The target is an ATP-cone domain-containing protein from Candidatus Methanofastidiosa.

Target sequence: MTDVIKRDGRRERFDEEKLKASILAAAREAGVMSKRGVEDLIENVSATVIAFSRGKKEVETKTLKDMILTDLDRVEKRISEAWREFDRTKQ

Starting minibinder sequence: SEEEAEDEALRRELDAVIDRLEGAERFGDDEDEGAEEIDQEELKRLWALFFDVMRRMRERRARAQ

Backbone model:
Amino acid sequence: MTDVIKRDGRRERFDEEKLKASILAAAREAGVMSKRGVEDLIENVSATVIAFSRGKKEVETKTLKDMILTDLDRVEKRISEAWREFDRTKQ
Amino acid sequence: SEEEAEDEALRRELDAVIDRLEGAERFGDDEDEGAEEIDQEELKRLWALFFDVMRRMRERRARAQ
Repeated sequence: MTDVIKRDGRRERFDEEKLKASILAAAREAGVMSKRGVEDLIENVSATVIAFSRGKKEVETKTLKDMILTDLDRVEKRISEAWREFDRTKQ
Repeated sequence: SEEEAEDEALRRELDAVIDRLEGAERFGDDEDEGAEEIDQEELKRLWALFFDVMRRMRERRARAQ
């Protein structure tokens, strides 16, 4: 029931599968898809953000993304570095 | 070897699933023109396939030890 507020102000239903897909993509870019427990890592990082979102009617996507990257910095920094690199080169 | 061929096939399946998931819009990005939308039904199917492939790869690695 949480809505996500995009940068342009649009509202969209929080989609946990999209969240997991983004972490997965970063993990592939980081070359850690063979790492033991990577699927559990994706689920655990996602669960923290999902739990945070459940207590709110709406959350900005930037806030959730910053939470994800901060958690990844602690658990597997290669993933968060790859995600930040992707963002940098995409633009 | 037969085991190597099976592992290669699983890796190809995994890569294909990840490529389709990566084609979806990223969480946290503002969606502009050019990003692909994947409907939720297909996205759930892709995740089920991802976990199934990962489980099979994990089982094969355990067997190879």

All structures and binding changes described here are computed predictions, not measurements.

The first design carries R26S in the binder's loop, where Arg26 lies against target Ser22 and Phe86 and forms a salt bridge with Glu29. The predicted effect on binding is about neutral, so the starting design remains the incumbent. Ser26 contacts target Lys18 and makes backbone hydrogen bonds to Lys6 and Ser22, which may offset the lost bridge.

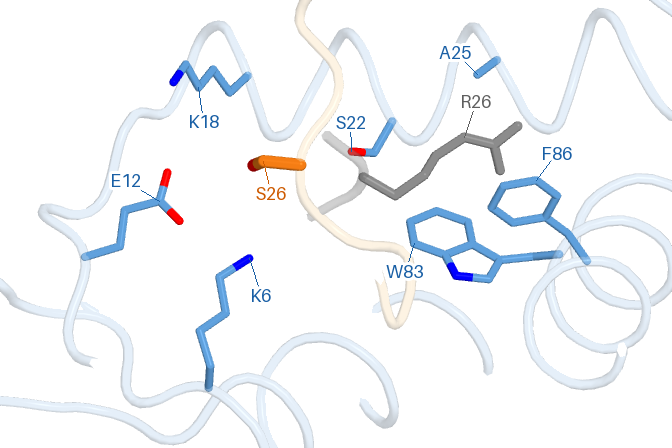
R26S, with the old side chain gray, the new one orange and target residues, including Lys6, Ser22 and Phe86, blue. Each close-up shows one of several predicted models, with close polar atoms joined by dashes; some don't hold up in repeat predictions, and the text doesn't count them.

Q40S and W47F alter helix 2. Gln40 grazes target Asp15, while Trp47 hydrogen-bonds to the target's Glu17 backbone and contacts Lys20, Ala21, Leu24 and Ile42. After these mutations, predicted affinity is higher, and both are kept. Ser40 makes only marginal contact, and Phe47 retains target Lys20, Ala21 and Leu24. The smaller ring may fit more easily, but neither mutation is isolated.

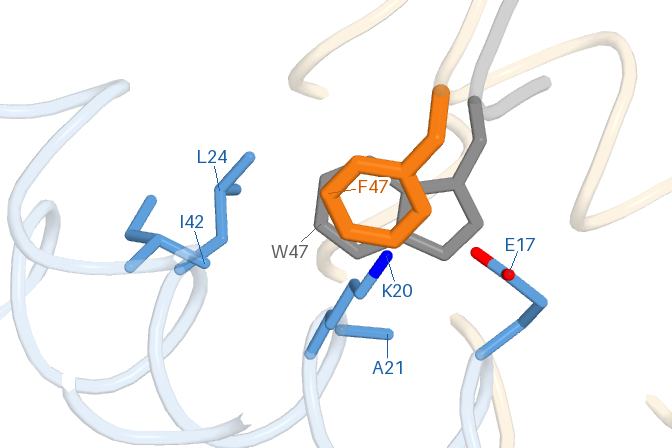
W47F beside target Lys20, Ala21 and Leu24.

E31K changes a loop residue that skims target Arg10, and M54K a helix 2 residue resting on target Glu39. The model says the pair leaves interface strength about the same, and neither is kept. Lys31 contacts target Arg10, and Lys54 adds a hydrogen bond to the target's Met33 backbone, gains perhaps cancelled by lost packing at binder Glu22.

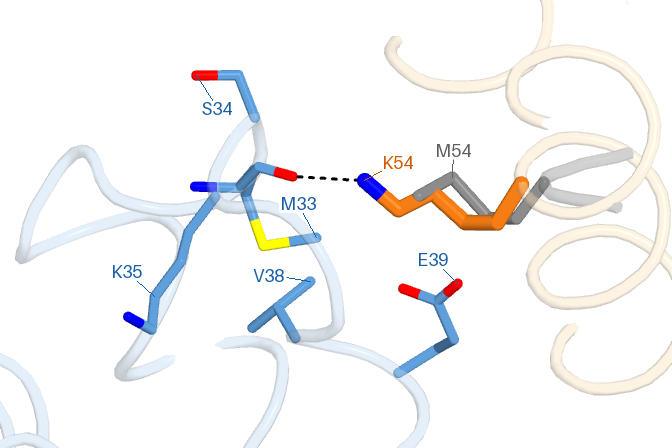
M54K near target Met33 and Glu39.

E22A and L43Y come next. Glu22, in helix 1, touches target Ala25 and pairs with Arg28 but lies near Glu29; Leu43 contacts target Glu17 and Lys18. Calculations indicate that the pair strongly favors complex formation, making this design the incumbent. Ala22 still meets target Ala25, and Tyr43 additionally reaches target Asp15 and Ala21. Either relief of repulsion between the glutamates or broader packing could contribute.

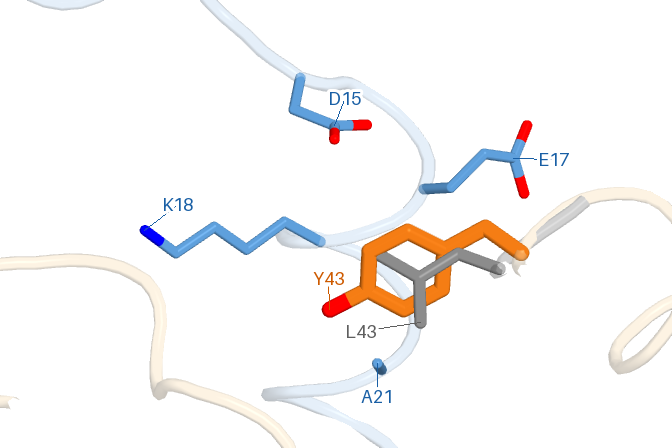
L43Y with target Asp15, Glu17, Lys18 and Ala21.

R58N replaces a helix 2 arginine salt-bridged to target Glu39. Its computed effect on binding is about neutral, and the incumbent stands. Asn58 hydrogen-bonds to the same glutamate, suggesting that an uncharged polar partner suffices.

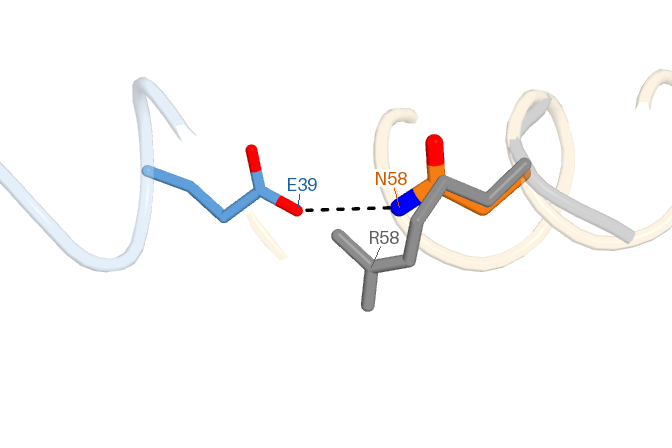
R58N beside target Glu39.

E25V and R26P replace loop residues that form salt bridges with target Lys18 and Glu29, respectively. Afterward, predicted affinity is far lower, and the pair is dropped. The binder cannot be placed reliably. Lost charge pairing or proline's backbone constraint may be responsible.

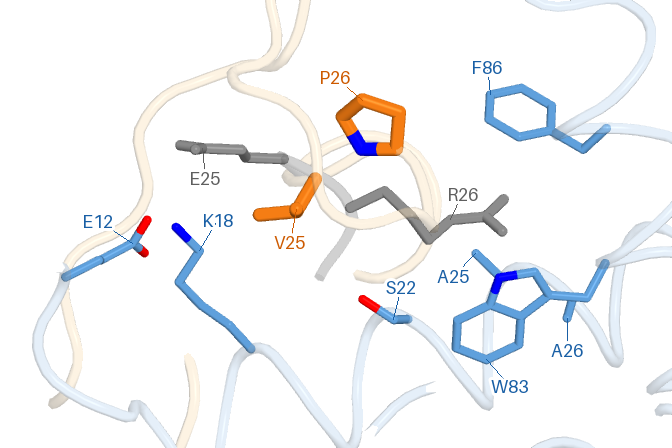
E25V and R26P near target Lys18, Ser22 and Phe86.

F50D changes a helix 2 ring seated against target Leu24, Met33 and Glu39. The model says it greatly weakens the interface, so Phe50 stays. The binder shifts, and Asp50 only brushes target Met33. A carboxylate probably suits neither the nonpolar patch nor the neighboring glutamate.

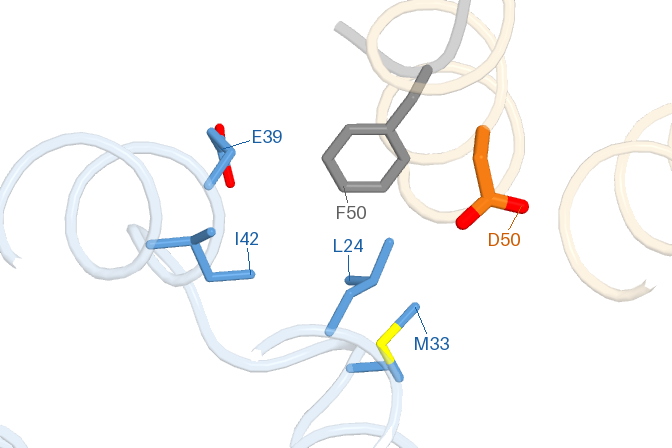
F50D among target Leu24, Met33, Glu39 and Ile42.

I18A shortens a helix 1 side chain touching target Arg28 and Met33. Calculations indicate that it disfavors complex formation, and it is discarded. Ala18 keeps both partners but presumably covers them less fully, and binder Gly28 loses its backbone hydrogen bond to target Lys6.

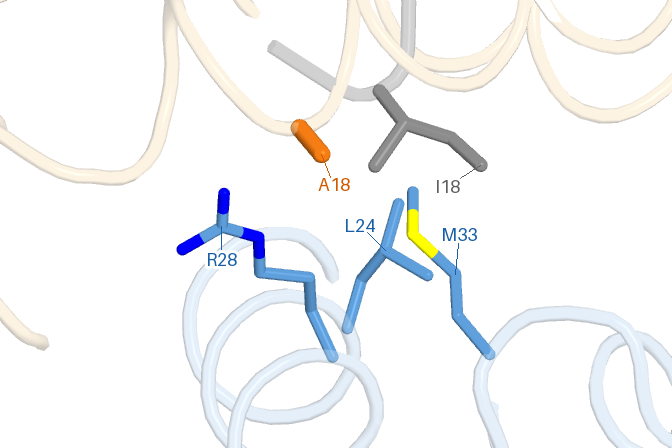
I18A near target Leu24, Arg28 and Met33.

D19W and R26M replace the helix 1 aspartate paired with target Arg28 and the loop arginine paired with target Glu29. The predicted effect on binding is strongly negative, and the incumbent holds. No dependable binding mode emerges. Trading two salt bridges for hydrophobic groups may be costly, though their shares are unresolved.

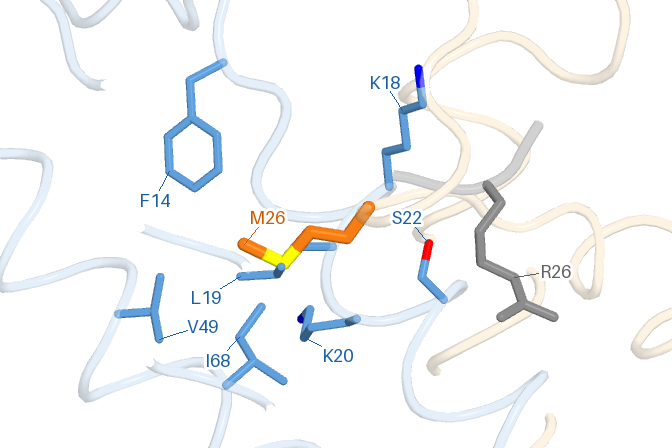
R26M laid onto the earlier design's pose, with target Phe14, Lys18, Leu19 and Ser22.

R26V alone alters the loop's contact with target Ser22, Glu29 and Phe86. After this mutation, expected affinity is far lower, and Arg26 is retained. The binder's placement is uncertain. Since serine is tolerated in the starting design, valine's branched, nonpolar shape may matter more than the missing bridge.

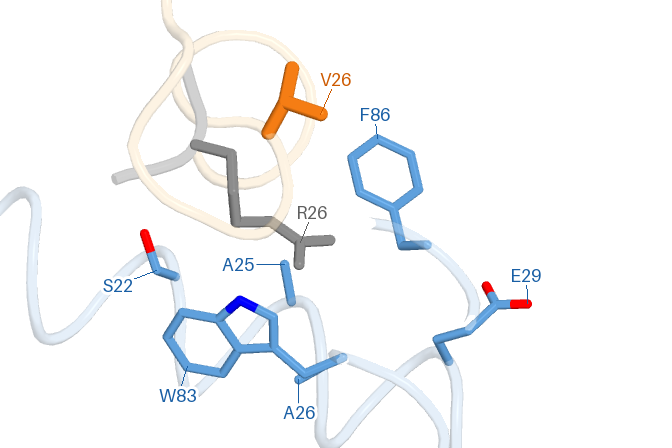
R26V beside target Ser22, Glu29 and Phe86.

I18K and F50V change two residues that both touch target Met33. The model says they leave interface strength roughly intact, and the incumbent is unchanged. Binder Lys18 keeps isoleucine's contacts with target Arg28 and Met33, while Val50 holds only target Leu24. Lysine's long aliphatic stem may supply bulk that alanine lacks, and valine, unlike aspartate, remains nonpolar.

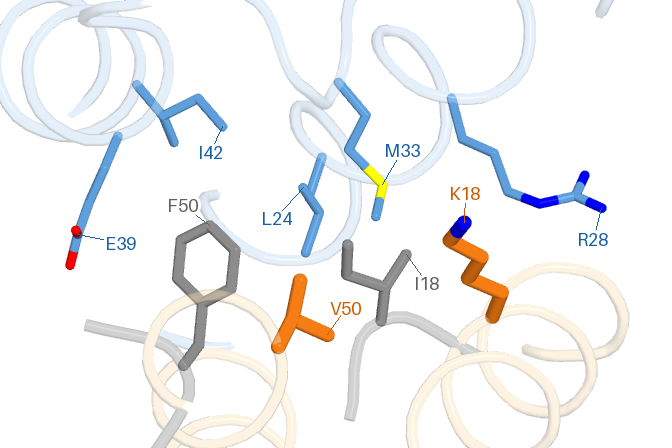
I18K and F50V with target Leu24, Arg28 and Met33.

R26M now appears alone, replacing the arginine that meets target Ser22, Glu29 and Phe86. Calculations indicate that it strongly disfavors complex formation, and it is rejected. There is no reliable structure to interpret, but methionine does this harm without D19W. As it is unbranched, lost polarity seems a likelier cause than shape.

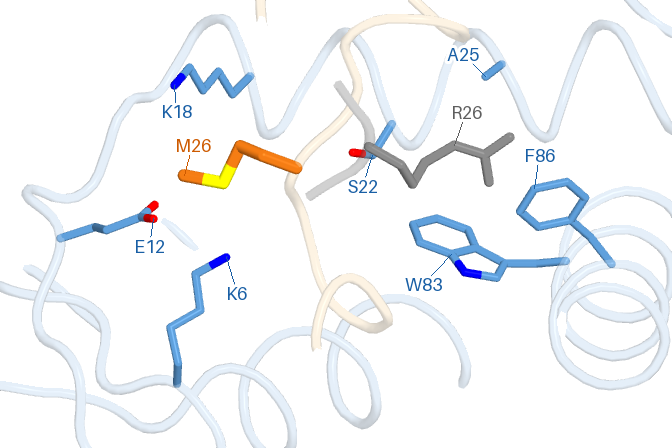
R26M near target Lys18, Ser22 and Phe86.

Y43L restores leucine where tyrosine spans target Asp15, Glu17, Lys18 and Ala21. The predicted effect on binding is positive, and this design becomes the incumbent. Leu43 touches only target Glu17 and Lys18, but binder Ser40 gains a hydrogen bond to target Asp15, and Phe47 regains target Leu24. Leucine may let its neighbors settle, and the earlier joint gain evidently comes from E22A.

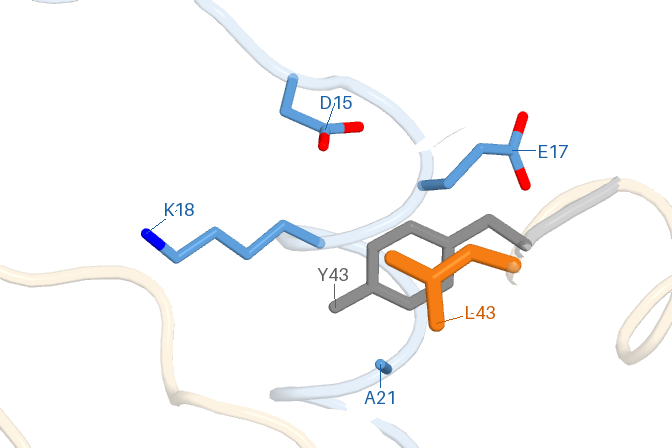
Y43L with target Asp15, Glu17, Lys18 and Ala21.

R26D and K44D reverse two charges: Arg26 pairs with target Glu29, and Lys44, in helix 2, leans on target Glu17. After both mutations, modelled affinity is far lower, and neither is kept. The model finds no trustworthy arrangement, possibly because the aspartates repel those glutamates.

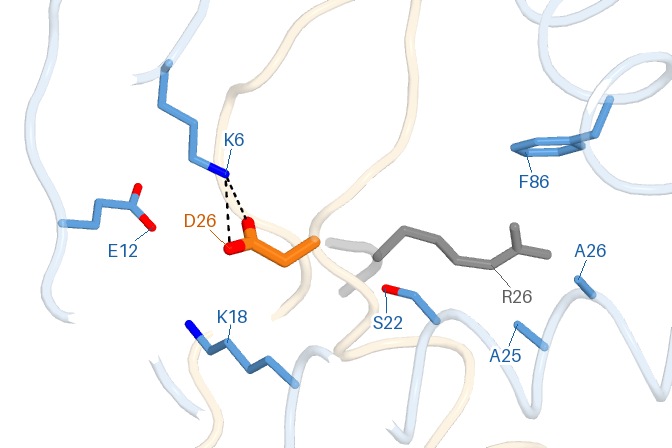
R26D near target Ser22, Ala25 and Phe86.

A22R and F47W enlarge Ala22, which contacts target Ala25 and Arg28, and Phe47, which covers target Lys20, Ala21 and Leu24. The model says they greatly weaken the interface, so the incumbent stays. The bound geometry is unresolved. Because the starting design accommodates tryptophan, crowding or repulsion between Arg22 and target Arg28 is the likelier, though unproven, cause.

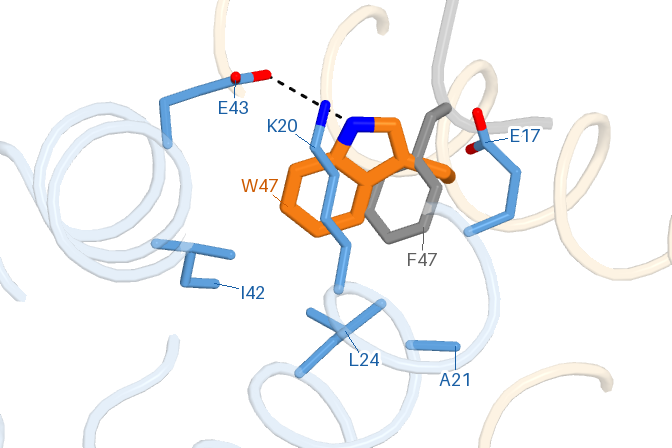
F47W beside target Lys20, Ala21 and Leu24.

R26Y and D29Q change loop residues bridged to target Glu29 and Arg7, respectively; Asp29 also engages target Arg10 and Thr61. Calculations indicate that the pair strongly disfavors complex formation, and it is set aside. The binder shifts, Tyr26 moves onto target Glu12, Lys18 and Leu19, and Gln29 finds no lasting partner. Binder Phe27 loses target Val4 and Phe14, suggesting a displaced loop.

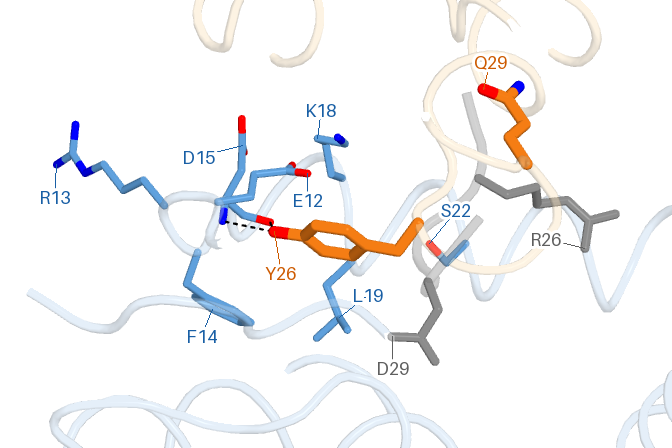
R26Y and D29Q with target Glu12, Lys18 and Leu19.

D32F and S40T alter loop residue Asp32, which grazes target Phe86, and Ser40, which hydrogen-bonds to target Asp15. The predicted effect on binding is negative, and both are dropped. Phe32 and Thr40 pack more closely against those partners, but binder Arg26 loses its salt bridge and Asp29 loses target Arg10 and Thr61. Loop disturbance may outweigh the added packing.

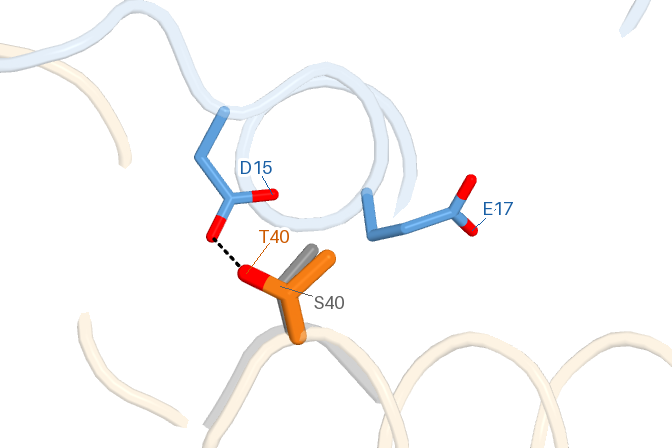
S40T beside target Asp15 and Glu17.

R26M and G28S replace the arginine paired with target Glu29 and the glycine whose backbone bonds to target Lys6. With both, predicted affinity is far lower, and the incumbent remains. Ser28 loses that bond, and Met26 takes over target Val4 and Phe14 from binder Phe27. Methionine may compete for the ring's hydrophobic site, although G28S could also contribute.

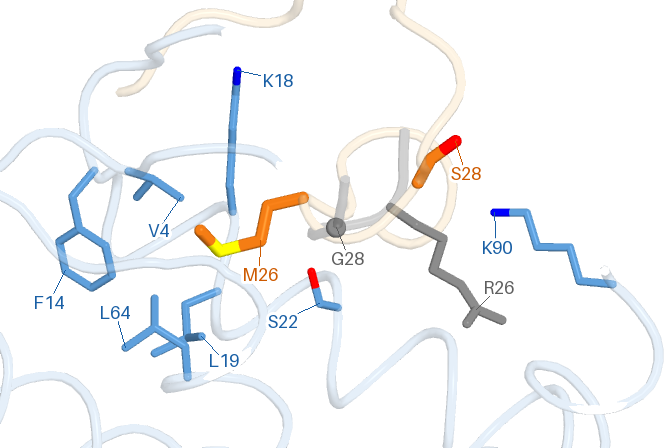
R26M and G28S with target Val4, Phe14, Lys18 and Leu19.

The best design overall carries E22A, Q40S and W47F. It has a confidently modelled interface and is predicted to bind far better than the starting design.

Final sequence: SEEEAEDEALRRELDAVIDRLAGAERFGDDEDEGAEEIDSEELKRLFALFFDVMRRMRERRARAQ

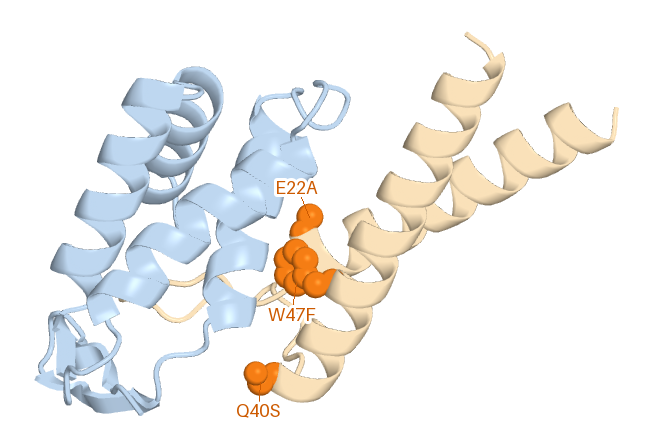
The final complex, with the target pale blue, the binder pale orange and the side chains changed from the start as orange spheres.

The predictions favor a binder whose helices cover the target's Ala21, Leu24 and Met33 with nonpolar groups, here Ile18, Leu21, Phe47 and Phe50. Position 18 appears to need more bulk than alanine, and position 50 a hydrophobic rather than acidic side chain. Larger is not always better: alanine is preferred to glutamate at 22, and leucine to tyrosine at 43. Among polar contacts, binder Ser40 bonds to target Asp15, and either arginine or asparagine at 58 serves target Glu39.

In the binder's loop, the favored arrangement seats Phe27 against target Val4, Phe14, Leu19 and Leu64, keeps Gly28, and pairs Glu25, Arg26 and Asp29 with target Lys18, Glu29 and Arg7. Position 26 is best left as arginine, with serine the only tolerated substitute tested. The predictions argue against valine or methionine there and, from paired mutations only, against proline, aspartate or tyrosine.